Student: The site on this bacterial secondary thiamine-phosphate synthase mixes acidic side chains, arginines and exposed backbone with a few nonpolar surfaces, including a tryptophan. How does a small protein grip such a polar patch when water competes for every hydrogen bond?

The target sequence is: MATGQLEIVVRGQGLHEFTRQVEGWLSSHSNGGDGLCTLFIQHTSASLLIQENADPSARVDLENWLNRLVPENDPLYTHTLEGPDDMPAHIKAALTASSLSIPVIDGRLALGTWQGIYLWEHRYHAGARRVMLHLSL

The starting minibinder, 85 residues long, is: GGVLREKELAELLRKARAGRADAIEMYKLLKHYRDEVEYYAIQGNREAAREYLRDLEALAPFARDPEVARYGRGYIEETRELLAQ

Here is the predicted structure of the unmutated complex.
Amino acid sequence: MATGQLEIVVRGQGLHEFTRQVEGWLSSHSNGGDGLCTLFIQHTSASLLIQENADPSARVDLENWLNRLVPENDPLYTHTLEGPDDMPAHIKAALTASSLSIPVIDGRLALGTWQGIYLWEHRYHAGARRVMLHLSL
Amino acid sequence: GGVLREKELAELLRKARAGRADAIEMYKLLKHYRDEVEYYAIQGNREAAREYLRDLEALAPFARDPEVARYGRGYIEETRELLAQ
């Protein structure tokens, strides 16, 4: 078993693929065997997603859709001191995943051709997010 | 998709330049270079990112499948925008 972490640098709100970084970590820890890789986002305002990674328009549509679903400045929000993107970010994270589990076969993630691993940043500012990794062999 | 390891990358490059890469192989190759541009740009290594962008631009014309060609144009557009910031 192996445990690690990645710092994923994000440019701002939106989907940021980090499959490359996970595969890089895995290549150092898997010994080429089979297993399970679990990812966990250590934040309340970002989330994780397995999604199509080939067509850029799919990402844009997903981002726009969630932003329409969870608007800023809803007059019913009472948590308002952290800026207009904060309460929406909590809701967006609550509607999406905090963890992912991906099979490992022959030391590689068992992702389909079109699947990527995404960090969904829900806040506006750029920064870094911590993702924990656990490899069970 | 899978991330290309060094041996896989070298094989796909050879196939693409010979006009023998199929649609999925071209997608993997273009996606690889798009991801390299983004990775180095975010790390602040704009020189490396620009080198990978030039490679992406050079490989995109080998994509004959209409959908893969469209993906390649999107990859170029978004990585150019990233480096313009």
């Amino acid at each position: 078993m192996a445990t690690g972490q990645l710092e994923i640098v994000v440019r701002g709100q939106g989907l940021h693929e980090f499959t490359r970084q996970v595969e890089g970590w895995l290549s150092s820890h898997s010994n080429g065997g089979d297993g399970l890789c679990t990812l966990f986002i250590q934040h309340t305002s970002a989330s994780l997603l397995i999604q199509e990674n080939a067509d850029p328009s799919a990402r844009v549509d997903l981002e726009n859709w969630l932003n329409r679903l969870v608007p800023e400045n809803d007059p019913l929000y009472t948590h308002t001191l952290e800026g207009p993107d904060d309460m929406p970010a909590h809701i967006k994270a609550a509607l999406t995943a905090s963890s992912l589990s991906i099979p490992v076969i022959d030391g590689r993630l068992a992702l389909g051709t079109w699947q990527g691993i995404y960090l969904w940043e829900h806040r506006y500012h750029a920064g870094a997010r911590r993702v924990m990794l656990h490899l069970s062999l | 998709g899978g991330v290309l390891r060094e041996k896989e990358l070298a094989e796909l490059l050879r196939k693409a330049r010979a006009g023998r890469a199929d649609a999925i192989e071209m997608y993997k190759l273009l996606k690889h270079y798009r991801d390299e541009v983004e990775y180095y740009a975010i790390q602040g290594n704009r020189e490396a990112a620009r080198e990978y962008l030039r490679d992406l631009e050079a490989l995109a014309p080998f994509a004959r499948d209409p959908e893969v060609a469209r993906y390649g144009r999107g990859y170029i557009e978004e990585t150019r925008e990233l480096l313009a910031q």

Tutor: We can follow the swaps step by step, comparing each variant with the running best. All the structures here are models, so every effect on binding is a prediction, not a measurement.

Student: Take V3L. In the binder's opening loop, V3 rests against the target's T19, R20 and E23, and its backbone hydrogen-bonds to R108.

Tutor: The variant is a poorer predicted binder, so the start remains the running best. L3 finds no lasting contact, and the binder's I42 leaves the target's R11. The longer side chain may unseat the loop in this particular design.

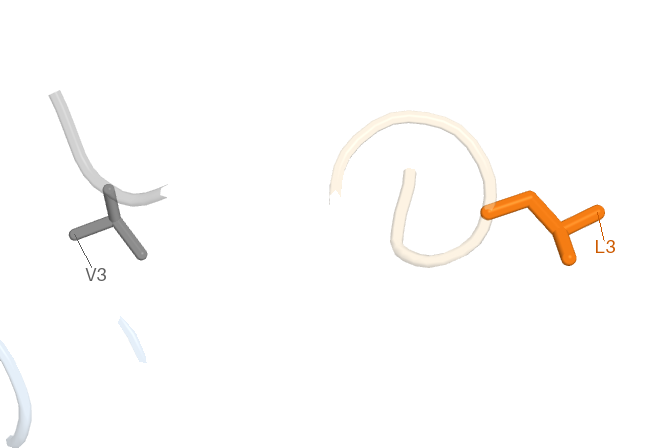
V3L with no target residue near enough to draw, the old binder overlaid on the new pose; close-ups show old side chains in gray, new ones in orange and target residues in blue. Here and below, any dashes link polar atoms that lie close in one sampled model; the discussion ignores those that don't recur across predictions.

Student: What about R5W, Y71Q and E78R together? Loop residue R5 lies against the target's R108 despite their like charges. In helix 4, Y71 covers the target's A54 and D55, and E78 forms a salt bridge with its R59.

Tutor: Computed binding goes down sharply, and no reliable binding arrangement emerges. Putting an arginine opposite the target's R59 could turn attraction into repulsion, but the three effects cannot be separated.

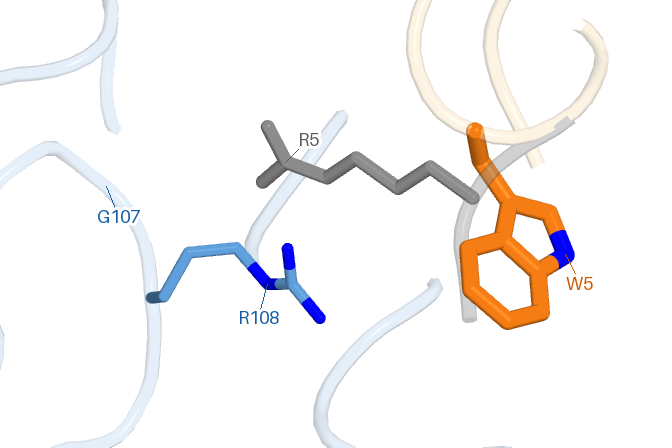
R5W beside the target's G107 and R108, with the variant placed in the earlier design's pose.

Student: K31R keeps a positive charge in helix 2, where the lysine pairs with the target's E17 and leans on N53.

Tutor: It is predicted to destabilize the complex. R31 gives up both contacts and hydrogen-bonds to the backbone of the target's T113, while the binder's R34 reaches the backbone of N53. Equal charge apparently does not make up for a different shape.

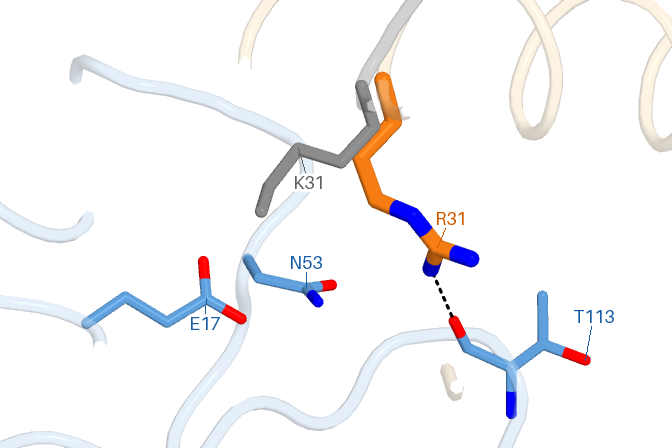
K31R with the target's E17, N53 and T113.

Student: And Y71W, where the tyrosine lies over the target's A54 and D55?

Tutor: Computed binding goes up, making this the running best. W71 keeps those contacts, extends to the target's P56 and W114, and hydrogen-bonds to D55. The larger ring probably shields more nonpolar surface from water while offering its NH to a polar neighbor.

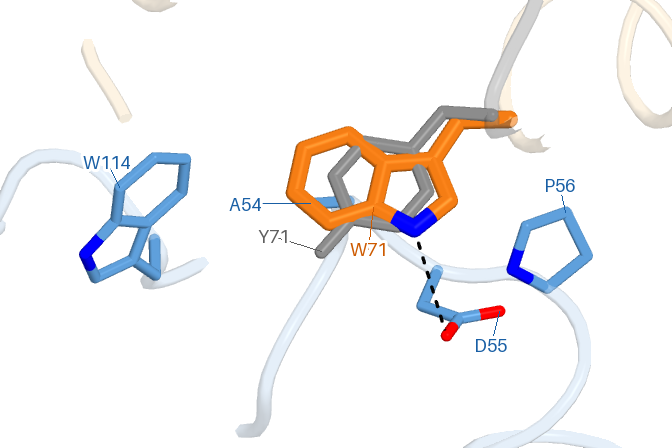
Y71W among the target's A54, D55, P56 and W114.

Student: With W71 in place, consider K31Q, Y39R and E67D. K31 meets the target's E17 and N53, Y39 in helix 2 rests on its R20, and E67 in helix 4 sits near its similarly charged D55.

Tutor: That is a much poorer predicted binder. Q31 hydrogen-bonds to the backbone of the target's N53, R39 brings positive charge up to R20, and D67 makes no stable contact. Repulsion and the lost lysine salt bridge are both plausible causes.

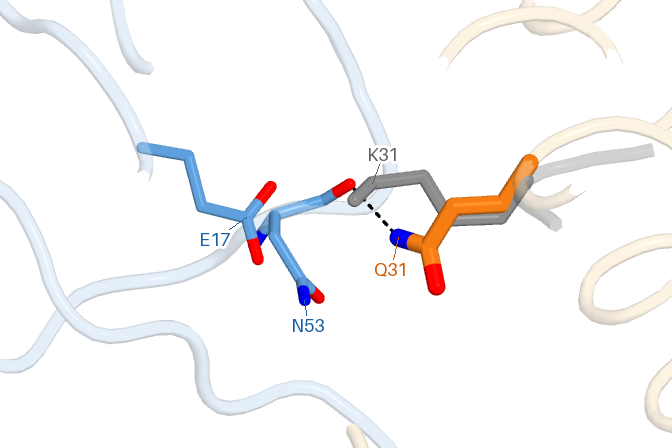
K31Q with the target's E17 and N53.

Student: E36A changes a helix 2 glutamate that forms a salt bridge with the target's R20.

Tutor: Computed binding is essentially unchanged, and the running best keeps E36. Alanine only grazes the target's R20. The bridge may be worth little overall, since both charges can interact well with water instead.

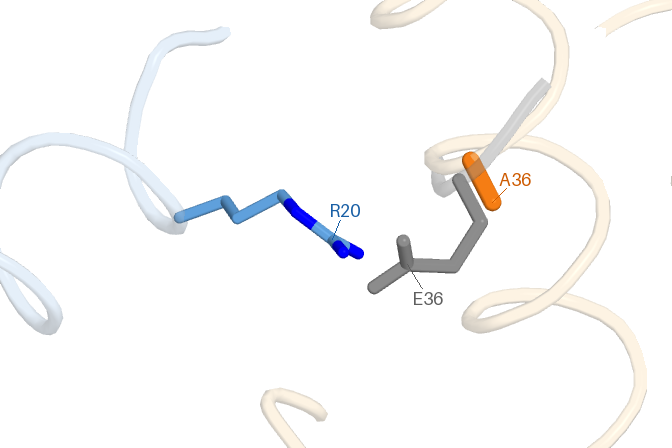
E36A beside the target's R20.

Student: How does R5E fare? The binder's R5 lies along the target's positive R108 and hydrogen-bonds to the backbone of G107.

Tutor: The swap is predicted to destabilize the complex. E5 hardly reaches the target's R108, and the binder's E8 loses its salt bridge to that residue. Arginine's length and hydrogen-bond donors seem to outweigh the charge repulsion.

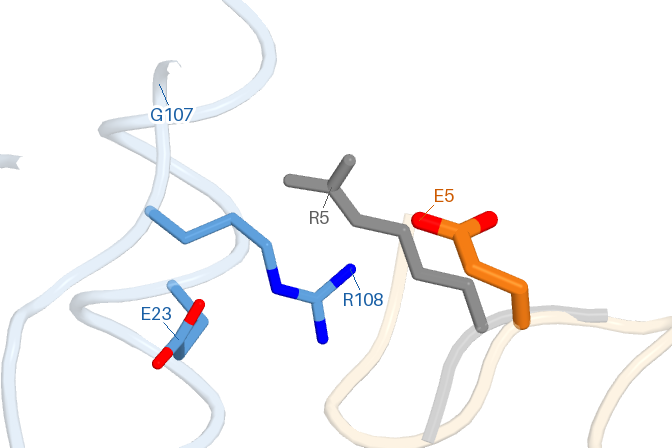
R5E with the target's E23, G107 and R108.

Student: Next come I24V, Y75K and Q85M. I24 in helix 2 brushes the target's T113 and W114. Y75 in helix 4 covers its A54 and P56 and hydrogen-bonds to the A54 backbone. The terminal Q85 hydrogen-bonds to its R11.

Tutor: Computed binding goes down a long way. The binder shifts position, and although V24 sits against the target's W114, neither K75 nor M85 holds a contact. Losing the tyrosine ring is a reasonable suspect, but this step does not isolate it.

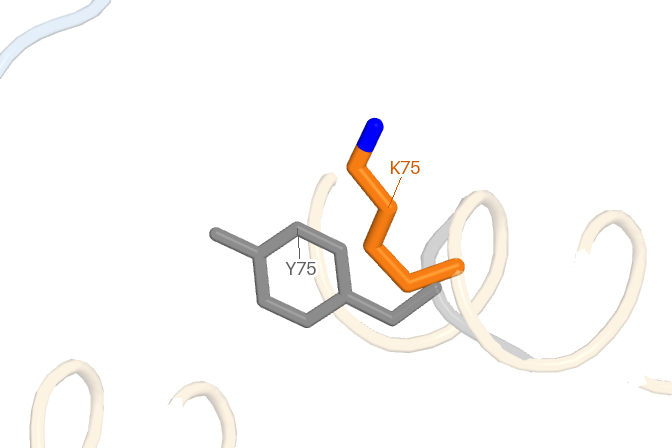
Y75K, with the old binder overlaid on the new pose and no target residue near enough to draw.

Student: What of D35L? This helix 2 aspartate is close to the target's E17, another acid.

Tutor: It gives a better predicted binder and becomes the running best. L35 nestles against the target's E17, and the binder's G1 gains a backbone hydrogen bond to N53, though the salt bridges from binder residues E8 and K31 disappear. Leucine likely relieves repulsion and suits the nonpolar stem of the glutamate.

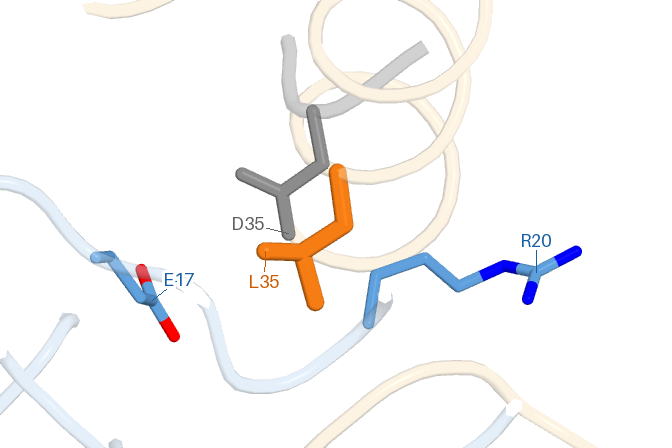
D35L with the target's E17 and R20.

Student: Carrying L35 and W71, we come to R34E, E78M and L82A. R34 in helix 2 binds the target's E17 and the N53 backbone. In helix 4, E78 pairs with its R59 and L82 skims its R11.

Tutor: Together they are predicted to destabilize the complex severely, leaving no trustworthy pose. Two of the swaps remove salt-bridge partners, and one could put an acid beside the target's E17, but the blame cannot be divided.

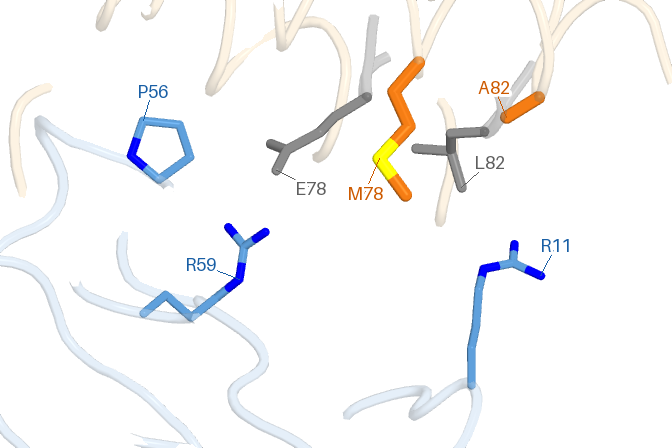
E78M and L82A near the target's R11, P56 and R59, with the variant placed in the earlier design's pose.

Student: Suppose we combine R5D, Y40W and W71L. R5 touches the target's R108 and hydrogen-bonds to the D106 backbone, Y40 in helix 2 just reaches its R20, and W71 spans its A54, D55 and W114.

Tutor: The result is a poorer predicted binder. D5 still touches the target's R108 but lacks the backbone bond, W40 settles on nothing, and L71 keeps A54 and D55 without W114. Leucine may be too small to span that patch, though the other swaps could contribute.

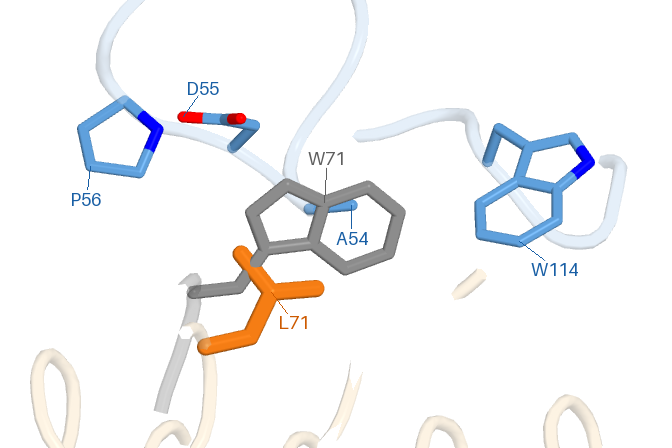
W71L with the target's A54, D55, P56 and W114.

Student: And R34Y, I42V and W71K? R34 engages the target's E17 and N53, I42 in helix 2 rests on its V9, and W71 covers its A54, D55 and W114.

Tutor: Computed binding goes down steeply, with no dependable pose to inspect. Giving up a salt bridge and a broad ring while trimming a nonpolar contact may simply be too much at once.

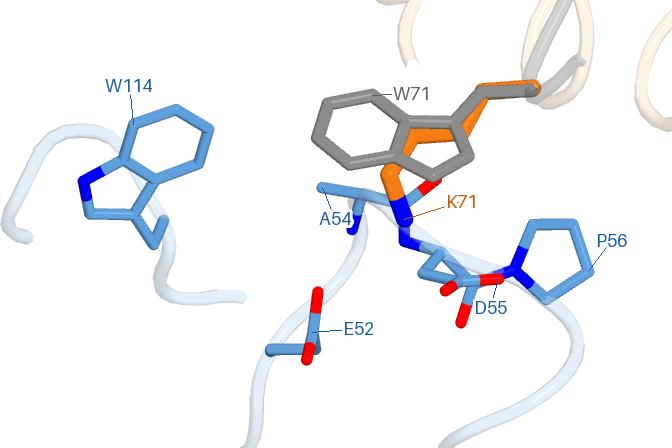
W71K near the target's E52, A54, D55, P56 and W114, with the variant placed in the earlier design's pose.

Student: Y27L alters a helix 2 tyrosine that lies against the target's A54, T113 and W114 and hydrogen-bonds to N53 and the T113 backbone.

Tutor: It is predicted to leave the complex about as stable, so the running best retains Y27. L27 contacts the target's A54 and W114 without either hydrogen bond, while the binder's W71 regains one to D55. Nonpolar coverage seems to be this position's main job.

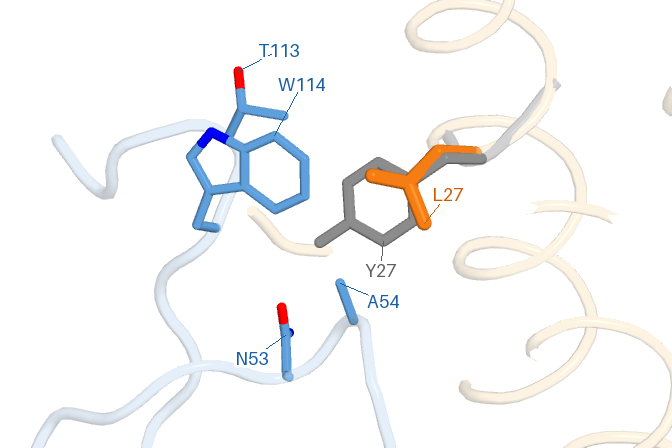
Y27L with the target's N53, A54, T113 and W114.

Student: What happens with L35N, where leucine rests on the target's E17?

Tutor: That makes a far poorer predicted binder. N35 hydrogen-bonds to the target's E17, but the binder's G1 and K31 lose their bonds to N53, and K31 also loses the T113 backbone. Since leucine outdoes both aspartate and asparagine, nonpolar packing probably matters here beyond removing the charge.

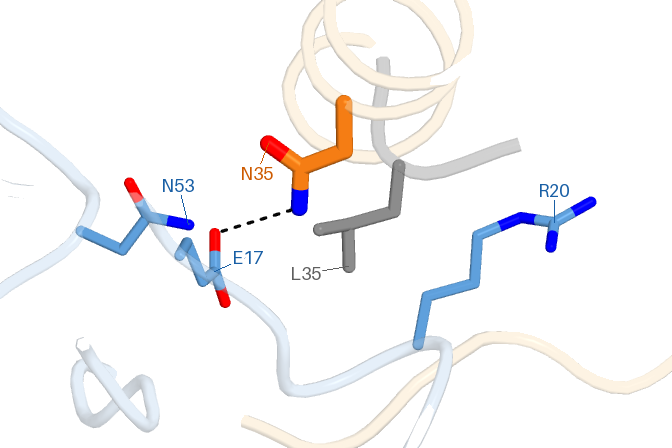
L35N with the target's E17, R20 and N53.

Student: Now R5Y, again replacing the loop arginine that meets the target's R108 and D106 backbone.

Tutor: On its own, this swap is predicted to destabilize the complex greatly, and no convincing pose remains. Neither acids nor rings have matched arginine here, perhaps because the site suits a long, flexible hydrogen-bond donor.

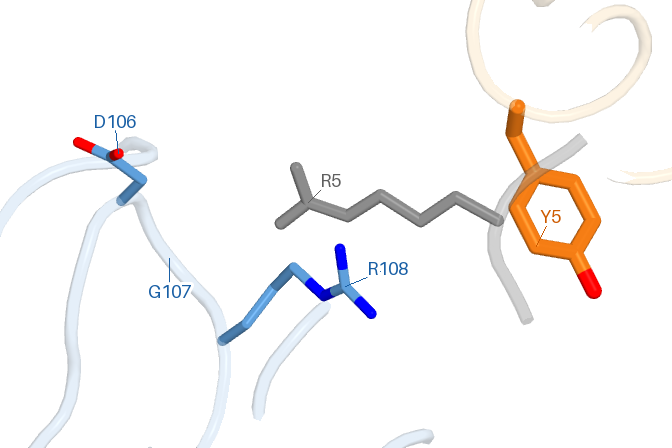
R5Y near the target's D106, G107 and R108, with the variant placed in the earlier design's pose.

Student: How about E36G? The glutamate lies against the target's R20 and pairs with its charge.

Tutor: Computed binding goes down dramatically. G36 scarcely meets the target's R20, and the binder's G1 loses backbone bonds to T113 and Q115. Alanine gives up the same salt bridge at little predicted cost, so glycine's tendency to loosen a helix is the likelier explanation.

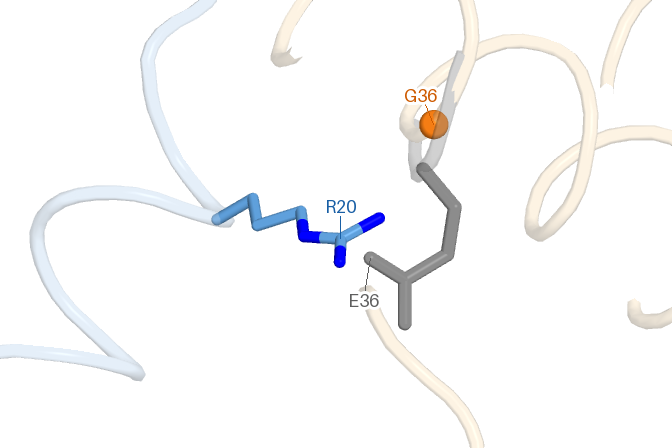
E36G beside the target's R20.

Student: Consider V3L, Y27F and N45D. V3 now touches the target's R20 and bonds through its backbone to E23. Y27 meets the target's N53, A54, T113 and W114, while loop residue N45 has no regular partner.

Tutor: The combination is predicted to stabilize the complex and becomes the running best. F27 lies against all of tyrosine's partners, without the hydrogen bonds. L3 keeps valine's contacts and adds a backbone bond to the target's R108, while D45 stays out of contact. No single swap can take the credit, and V3L's earlier showing suggests that its effect depends on the surrounding design.

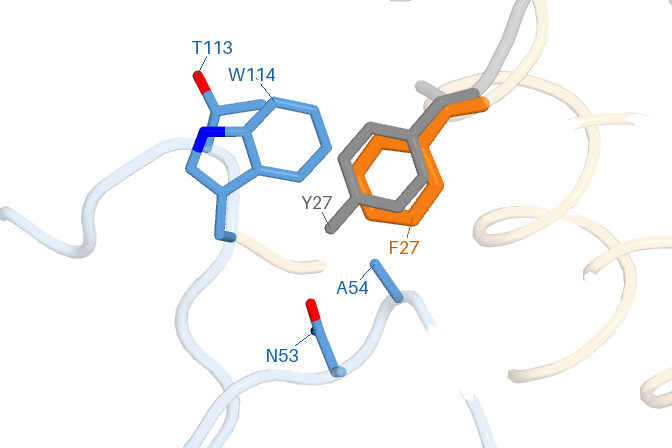
Y27F with the target's N53, A54, T113 and W114.

Student: Which design is best overall?

Tutor: This one, carrying V3L, Y27F, D35L, N45D and Y71W. It is a far better predicted binder than the start, with a confidently modeled interface.

Its sequence is: GGLLREKELAELLRKARAGRADAIEMFKLLKHYRLEVEYYAIQGDREAAREYLRDLEALAPFARDPEVARWGRGYIEETRELLAQ

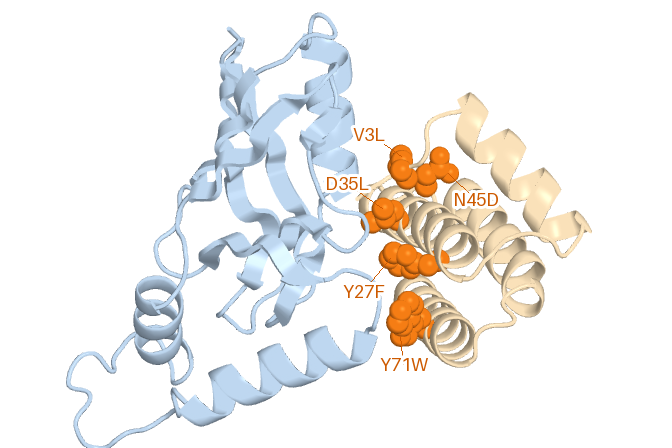
The whole final complex, with the target in pale blue, the binder in pale orange and side chains that differ from the start as orange spheres.

Student: So what does this target want from a binder?

Tutor: The predictions favor nonpolar coverage around the target's A54, P56 and W114. That means tryptophan at binder position 71 and a ring or leucine at 27, with I24 and Y75 alongside. They also favor leucine at 35, against the target's E17.

Among the binder's polar residues, they favor arginine at 5 and lysine over arginine at 31. The modeled interface also keeps backbone bonds from the opening loop and salt bridges from the binder's R34, R70 and E78 to the target's E17, D55 and R59, respectively, although no step tests those alone.

The predictions argue against aspartate or asparagine at binder position 35, acids or aromatic rings at 5, and glycine at 36, where helix-friendly glutamate or alanine serves. Even on this polar site, they favor well-fitted packing over adding a hydrogen bond or opposite charge for its own sake.